Minibinder design against a Streptomyces transcriptional regulator

A tryptophan on one of the target's helices is the most distinctive residue of this site, sitting between a valine and a pair of arginines. The target is a Streptomyces transcriptional regulator, possibly just one domain of it, and the binder is a helical protein of 86 residues. Nothing here is measured: all structures and binding effects are computed predictions.

Target sequence: MLATRLSAMLPGVATVRVTLRDPRMGWPRIDASAHDEHGKRVRVSHAQSQVAARWIIRAHPEAGWQQSRAFNLRTAELDADGGR

Starting binder: SPLEEEYEDDPRDAVLDNLEGEEDPEIQRILRRVEAASLEQAERIFDEILRKMDATEDEEMDQSYARLLFRANRVINRHKRERAAQ

Structure prediction before any mutation:
């Protein structure tokens, strides 16, 4: 369901990369970038990026976010090497 | 520096901010505040909506908050375009 909701909100996007900035100073800073199936950047609005990032983070409560991680909309999986 | 096509309405935000038929009184109240907001107020309301979205377990409320975010983003970008034109 996550991948379906993201695909509806983000047409033409194959991958969303989520970055959590240092959370020590209150609310974490969350950035998301979107790329098509060829790896080319797709423009999304700030609101789209914030919604997408939060949905991805919420769906993966066990994930570490010390480095950015990519969610694949086709496979519905986080990057297998995301923490390595 | 990448200005300012970034302040234009994203067509996807305009489709995604459909609040027609929304009946929840809290959502309606936030919408009215967003539509009447200054730039600084809209930025604060944007952050308020994010916090409410993070706090809710209700899927329908989550989606309503997401639509409010899309509307608030359009309001913020409208204000930024207006100030850049001055």
């Amino acid at each position: 369901m996550l991948a379906t909701r993201l695909s509806a909100m983000l047409p033409g996007v194959a991958t969303v990369r989520v970055t959590l900035r240092d959370p020590r100073m209150g609310w974490p800073r969350i950035d998301a970038s979107a790329h098509d199936e060829h790896g080319k950047r797709v423009r999304v609005s700030h609101a789209q990026s914030q919604v997408a990032a939060r949905w991805i983070i919420r769906a993966h409560p066990e994930a570490g976010w010390q480095q950015s991680r990519a969610f694949n909309l086709r496979t519905a999986e986080l990057d297998a090497d995301g923490g390595r | 520096s990448p200005l300012e096509e970034e302040y234009e309405d994203d067509p996807r935000d305009a489709v995604l901010d459909n609040l027609e038929g929304e009946e929840d009184p809290e959502i309606q109240r936030i919408l009215r505040r967003v539509e009447a907001a200054s730039l600084e107020q809209a930025e604060r309301i944007f952050d308020e909506i994010l916090r409410k979205m993070d706090a809710t377990e209700d899927e329908e409320m989550d989606q309503s908050y997401a639509r409010l975010l899309f509307r608030a983003n359009r309001v913020i970008n409208r204000h930024k375009r207006e100030r850049a034109a001055q």

The starting binder lays helices 3 and 4 along the target helix that carries Ala47, Val51, Arg54, Trp55 and Arg58. Its helix 1 reaches the target's Met9 and the loop holding Arg43 and Ser45. All edits are in the binder, and each mutant is compared with the template, meaning the best design up to that point.

M53R is worth a look, because it is predicted to impair binding severely. The binder's Met53, in helix 3, rests against the target's Val51 and Trp55, and with arginine there the model cannot place the binder reliably. A positive charge probably suits neither that greasy patch nor the target arginines beside it. The edit is dropped.

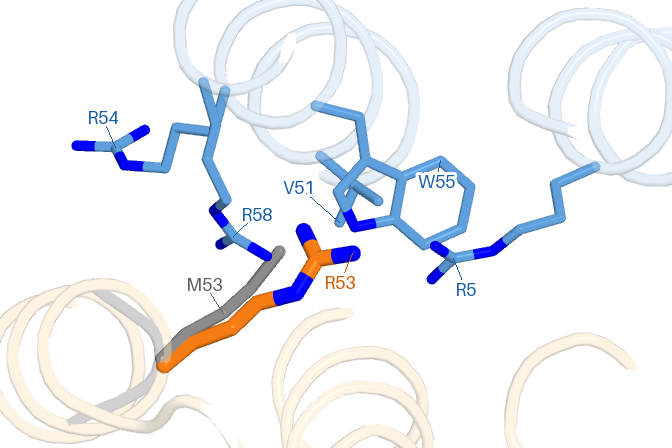
M53R, overlaid on the earlier pose near the target's Val51, Arg54, Trp55 and Arg58, with the old side chain gray, the new one orange and target residues blue. These views use one predicted model apiece and draw its polar contacts as dashes; the text counts only contacts that most of the models share.

The computed verdict on M53W is improved binding. Tryptophan keeps methionine's contacts with the target's Val51 and Trp55 and extends to Arg54 and Arg58, likely because a broad aromatic ring lies well against arginine side chains. The binder's Thr56 gains a backbone hydrogen bond to Arg58 and its Leu69 meets Val51, outweighing, it seems, losses at the target's Arg5, Ser45 and Gln48. This mutant becomes the template.

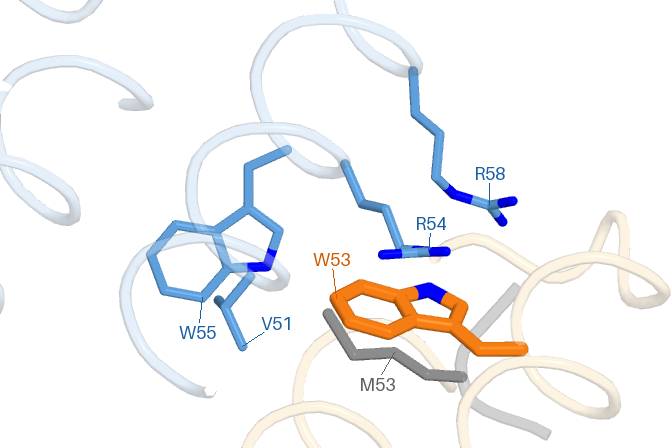
M53W beside the target's Val51, Arg54, Trp55 and Arg58.

Per the model, binding after L16Y moves neither up nor down. The binder's Leu16, in helix 1, touches the target's Met9. Tyrosine keeps that contact and hydrogen-bonds to the Met9 backbone, while the binder's Asp13 gains a hydrogen bond to the target's Gln48. These bonds may only repay the cost of displacing water, and the template stays.

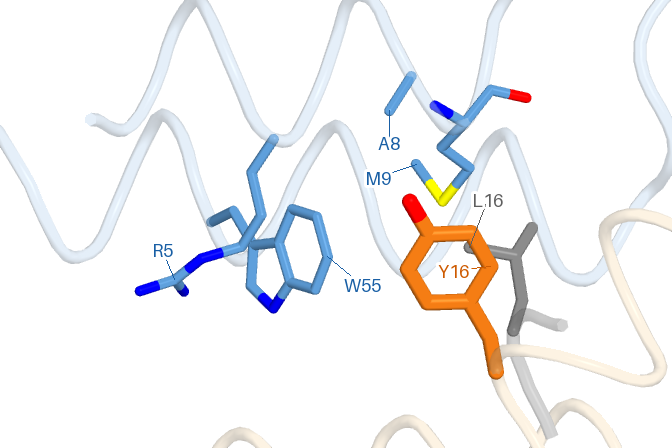
L16Y with the target's Arg5, Ala8, Met9 and Trp55.

E4A+P11E+L16Y: a better binder, by prediction. Tyr16 now hydrogen-bonds to the target backbone at Ala8 as well as Met9, and the binder's Asp9 forms a salt bridge with Arg43 and leans on Ser45. Binder positions 4 and 11 have no lasting target contact before or after. Since L16Y alone changed little, the other edits may help indirectly, perhaps by steadying helix 1 once its proline is gone. All three enter the template.

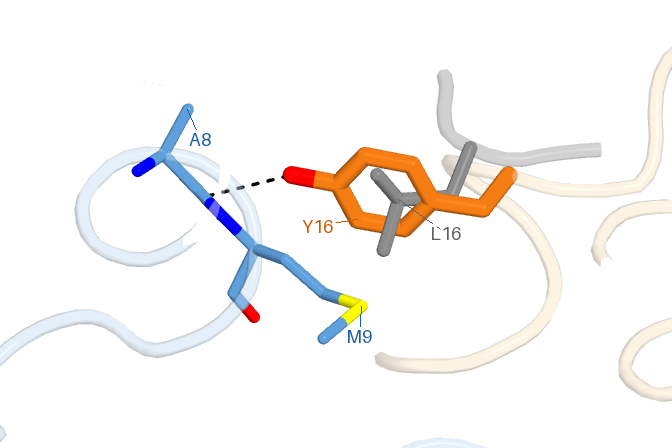
L16Y next to the target's Ala8 and Met9.

Next to the template, the D9K+D13K+A66L mutant is expected to bind far worse. No dependable pose emerges. In the template, the binder's Asp9 pairs with the target's Arg43, its Asp13 hydrogen-bonds to Ser45, and its Ala66, in helix 4, sits against Val51. Lysines near Arg43 plausibly turn attraction into repulsion, and leucine may add crowding, but this mutant cannot separate the causes. None is kept.

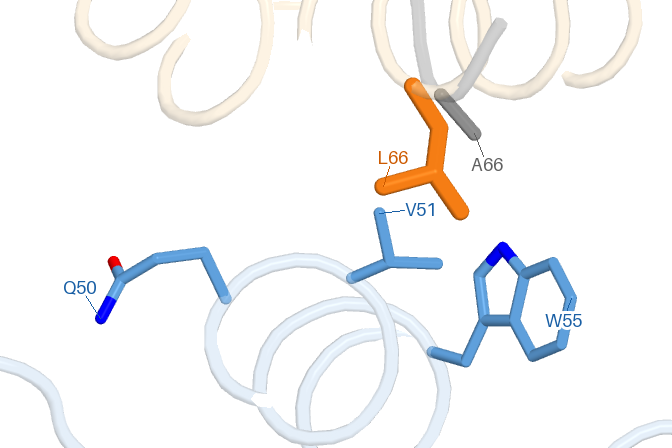
A66L, superimposed on the earlier pose, with the target's Gln50, Val51 and Trp55.

Y16L+Q41E+D62E deserves a look, because the model has it impairing binding. Leucine at binder position 16 still touches the target's Met9 but cannot make tyrosine's hydrogen bonds. Position 41 stays clear of the target, and Glu62 pairs with the target's Arg58 as aspartate did, although the binder's Trp53 slips off that arginine. Either loss could matter, and the template is unchanged.

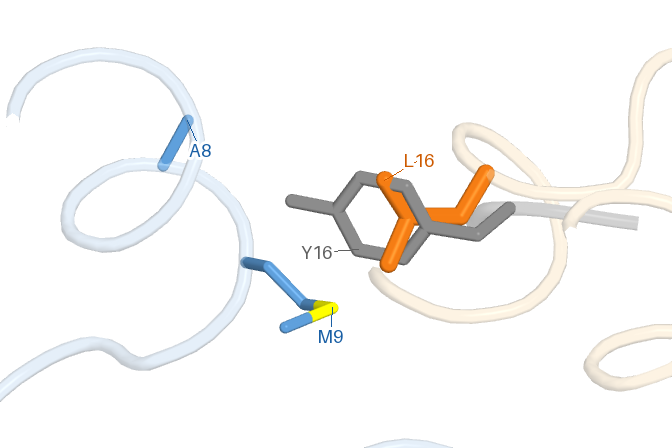
Y16L beside the target's Ala8 and Met9.

The verdict on Y16W+L50S is a predicted gain in binding. The binder's Trp16 gives up tyrosine's backbone hydrogen bonds and instead covers the target's Ala8 and Met9, a nonpolar surface that should suit a large ring. In helix 3, binder position 50 trades leucine's contact with the target's Arg54 for a serine contact with Trp27. The credit cannot be divided, and both edits join the template.

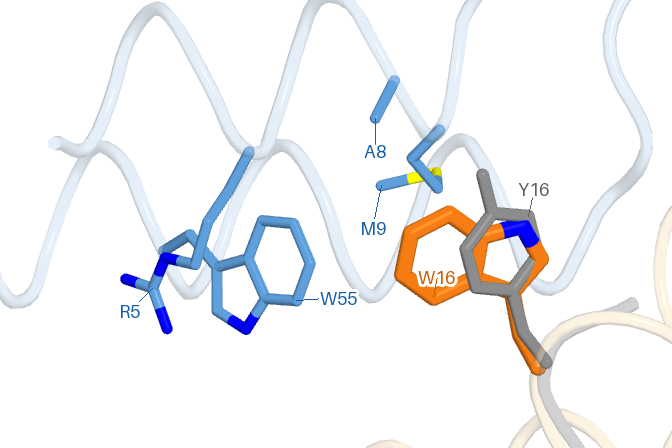
Y16W among the target's Arg5, Ala8, Met9 and Trp55.

In the model, binding after F46Y+D62S moves downward. The binder's Phe46, in helix 3, lies across the target's His46, Ala47 and Gln50, whereas tyrosine holds only His46. In helix 4, Ser62 merely grazes the target's Arg58, where aspartate made a salt bridge. Both changes remove plausible sources of affinity, and neither is carried forward.

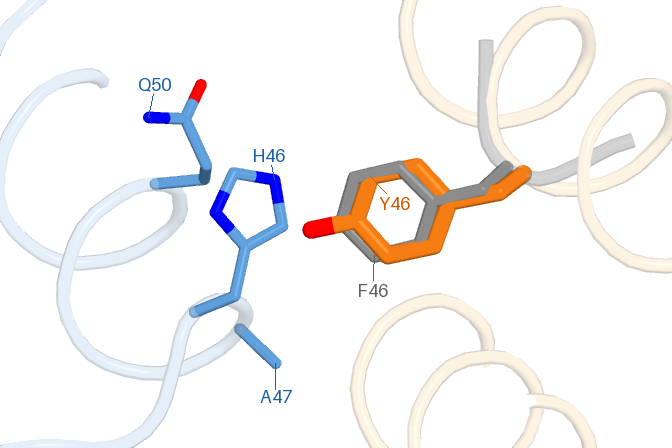
F46Y against the target's His46, Ala47 and Gln50.

D9W+N73F: a much worse binder, as computed. The model finds no convincing way to seat it. The edits remove the acid that pairs with the target's Arg43 and put a bulky ring in helix 4 where the binder's Asn73 meets the target's Ala47. Lost charge pairing, crowding or both could be responsible, and the template stands.

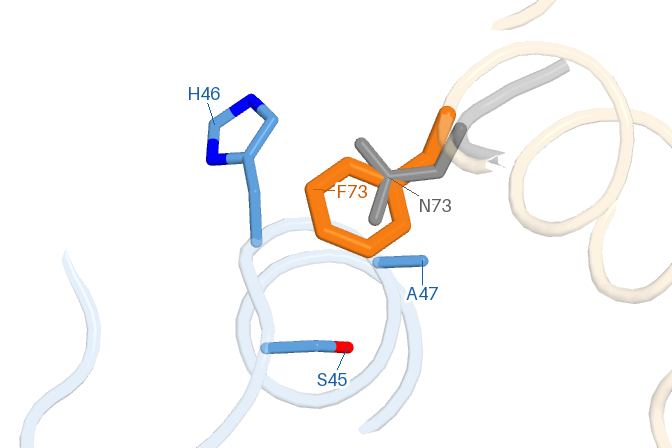
N73F, laid onto the earlier pose, near the target's Ser45, His46 and Ala47.

Compared with the template, the N73V mutant is predicted to bind far worse. Valine still touches the target's Ala47, but the binder's Phe46 loses that residue, its Glu5 loses a salt bridge to Arg43, and its Asp62 lies less closely on Arg58 while picking up Arg5. These shifts do not readily explain so large a drop. The position may need a polar side chain, or branched valine may sit poorly in the helix. Asparagine stays.

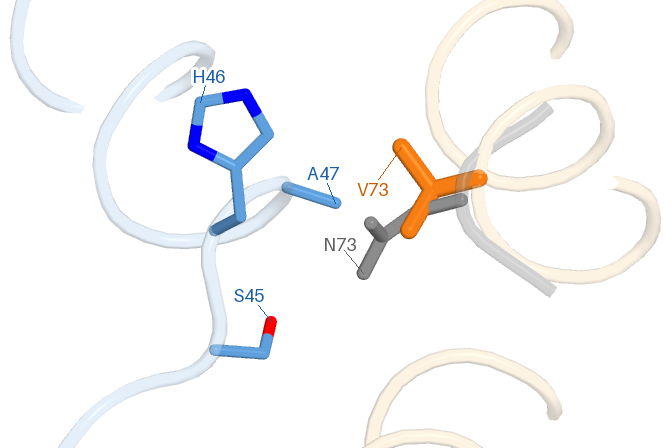
N73V with the target's Ser45, His46 and Ala47.

R12M+R51L merits a look, because it leaves predicted binding about where it was. Methionine at binder position 12 removes a positive charge close to the target's Arg43, keeps the Gln48 contact and adds one with the target's Pro11. Leucine at binder position 51 rests on the target's Trp27, as arginine did. Both positions seem tolerant, unless opposite effects cancel, and the template is retained.

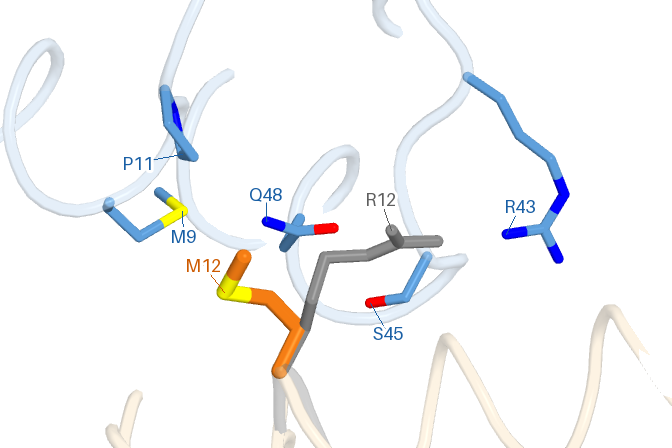
R12M near the target's Met9, Pro11, Arg43, Ser45 and Gln48.

The model's verdict on A66L alone is reduced binding. Leucine reaches the target's Trp55 as well as Val51, yet the binder's Trp16 comes off Ala8, its Thr56 loses the hydrogen bond to Arg58, and its Asp62 stops lying against that arginine. The larger side chain seems to wedge the surfaces apart, so alanine stays. The drop is smaller than with D9K+D13K+A66L, which suggests that the lysines did harm of their own.

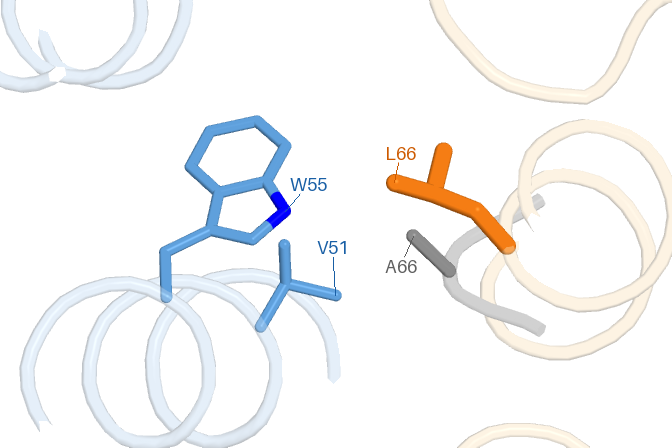
A66L facing the target's Val51 and Trp55.

Predicted binding after F46Y alone moves downward. Tyrosine gains a hydrogen bond to the target's His46 but again gives up Ala47 and Gln50. Accommodating the hydroxyl probably pulls the ring from its seat, and this edit is enough to cost predicted affinity without D62S. Phenylalanine remains.

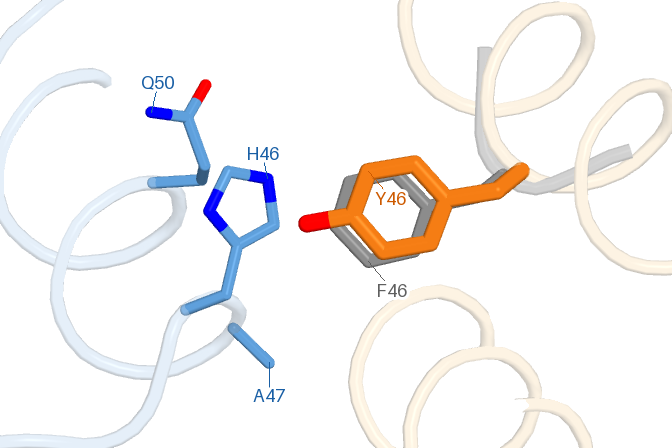
F46Y alongside the target's His46, Ala47 and Gln50.

D9A+W53L: a worse binder in the model. The binder's Ala9 cannot pair with the target's Arg43 and only brushes Ser45. Its Leu53 keeps the target's Arg54 and Trp55 and a backbone hydrogen bond to Arg58, but no longer covers Val51 or Arg58. New contacts elsewhere with Arg54 and Arg5 apparently fail to compensate. Either edit could account for the loss, and both are discarded.

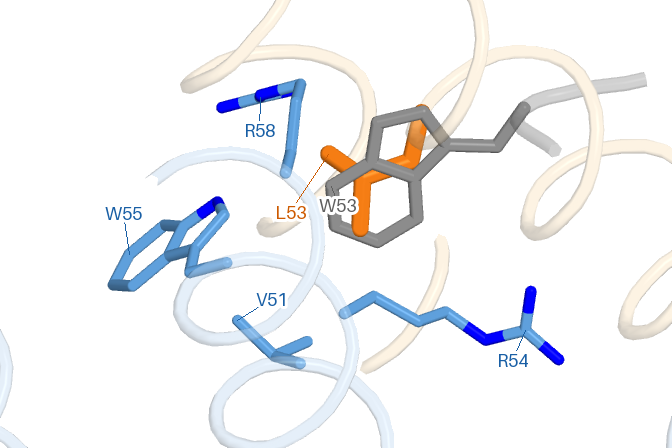
W53L with the target's Val51, Arg54, Trp55 and Arg58.

Set against the template, the W16Y+D54E mutant is expected to bind worse. The binder's Tyr16 holds the target's Met9 but not Ala8. In helix 3, Glu54 abandons aspartate's salt bridge with the target's Arg54 and reaches Trp27, hydrogen-bonding to its backbone. The binder's Asp47 and Ser50 make new contacts along that loop, while its Glu5, Phe46 and Trp53 each lose some hold. Helix 3 may be drawn toward the loop at the expense of the main site. Neither edit is isolated, and neither is kept.

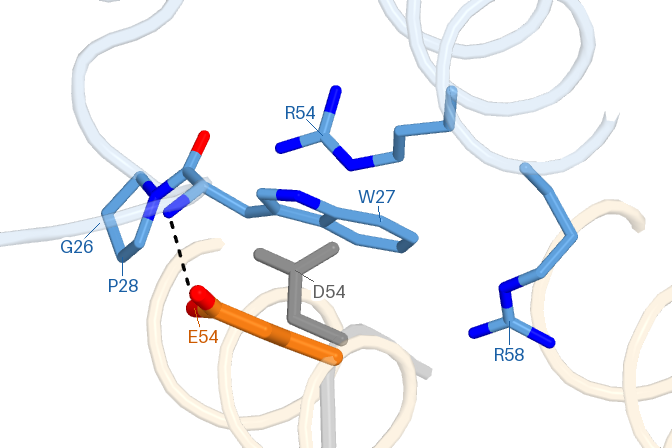
D54E near the target's Trp27, Pro28, Arg54 and Arg58.

D62E alone is worth a look, because it does not move predicted binding appreciably. Glutamate preserves the salt bridge with the target's Arg58. Both it and the binder's Trp53 lose close packing there, while the binder's Asp54 gains a backbone hydrogen bond to that arginine. Side-chain length seems flexible here, which hints that Y16L+Q41E+D62E suffered mainly from its other edits, albeit on an earlier template. Aspartate stays.

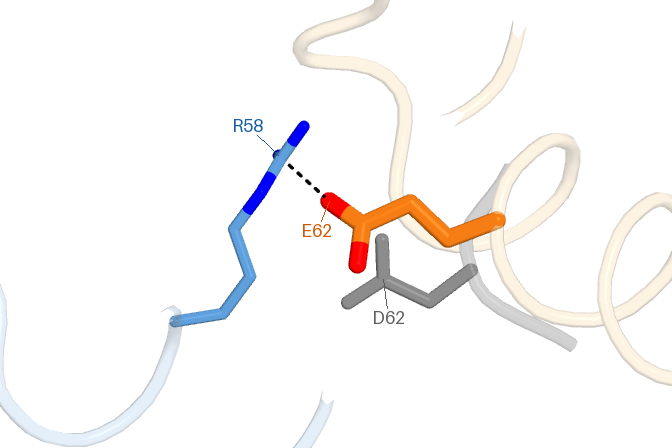
D62E beside the target's Arg58.

The best design overall is the template set by Y16W+L50S, which differs from the start by E4A+P11E+L16W+L50S+M53W. It is predicted to bind far better than the starting binder, with a confidently modelled interface.

Final binder: SPLAEEYEDDERDAVWDNLEGEEDPEIQRILRRVEAASLEQAERIFDEISRKWDATEDEEMDQSYARLLFRANRVINRHKRERAAQ

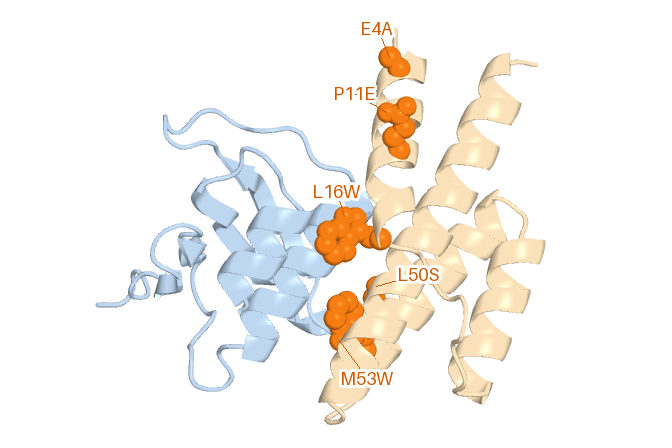
The final complex, with the target pale blue, the binder pale orange and side chains that differ from the start as orange spheres.

For this target, the predictions favor aromatic side chains on the nonpolar patches and acids facing the arginines. The clearest case is tryptophan at binder position 53, spanning the target's Val51, Arg54, Trp55 and Arg58. Phenylalanine is preferred at 46, over the target's Ala47, with a small alanine at 66 and asparagine at 73. Tryptophan at 16, over the target's Ala8 and Met9, is supported only in combination with serine at 50. The binder's Phe70 also lies centrally, against Met9, Ala47, Gln48 and Val51, but is untested.

Around this core, the favored designs pair the binder's Glu5 and Asp9 with the target's Arg43, its Asp13 with Ser45, its Asp54 with Arg54, and either acid at 62 with Arg58. Evidence that these positions need acids comes only from combined edits, and Glu5 is never varied. The predictions argue against arginine at binder position 53, tyrosine at 46, leucine at 66, valine at 73 and, less directly, lysines facing the target's Arg43 loop. An added contact or hydrogen bond does not look worth having if it unseats the packing already there.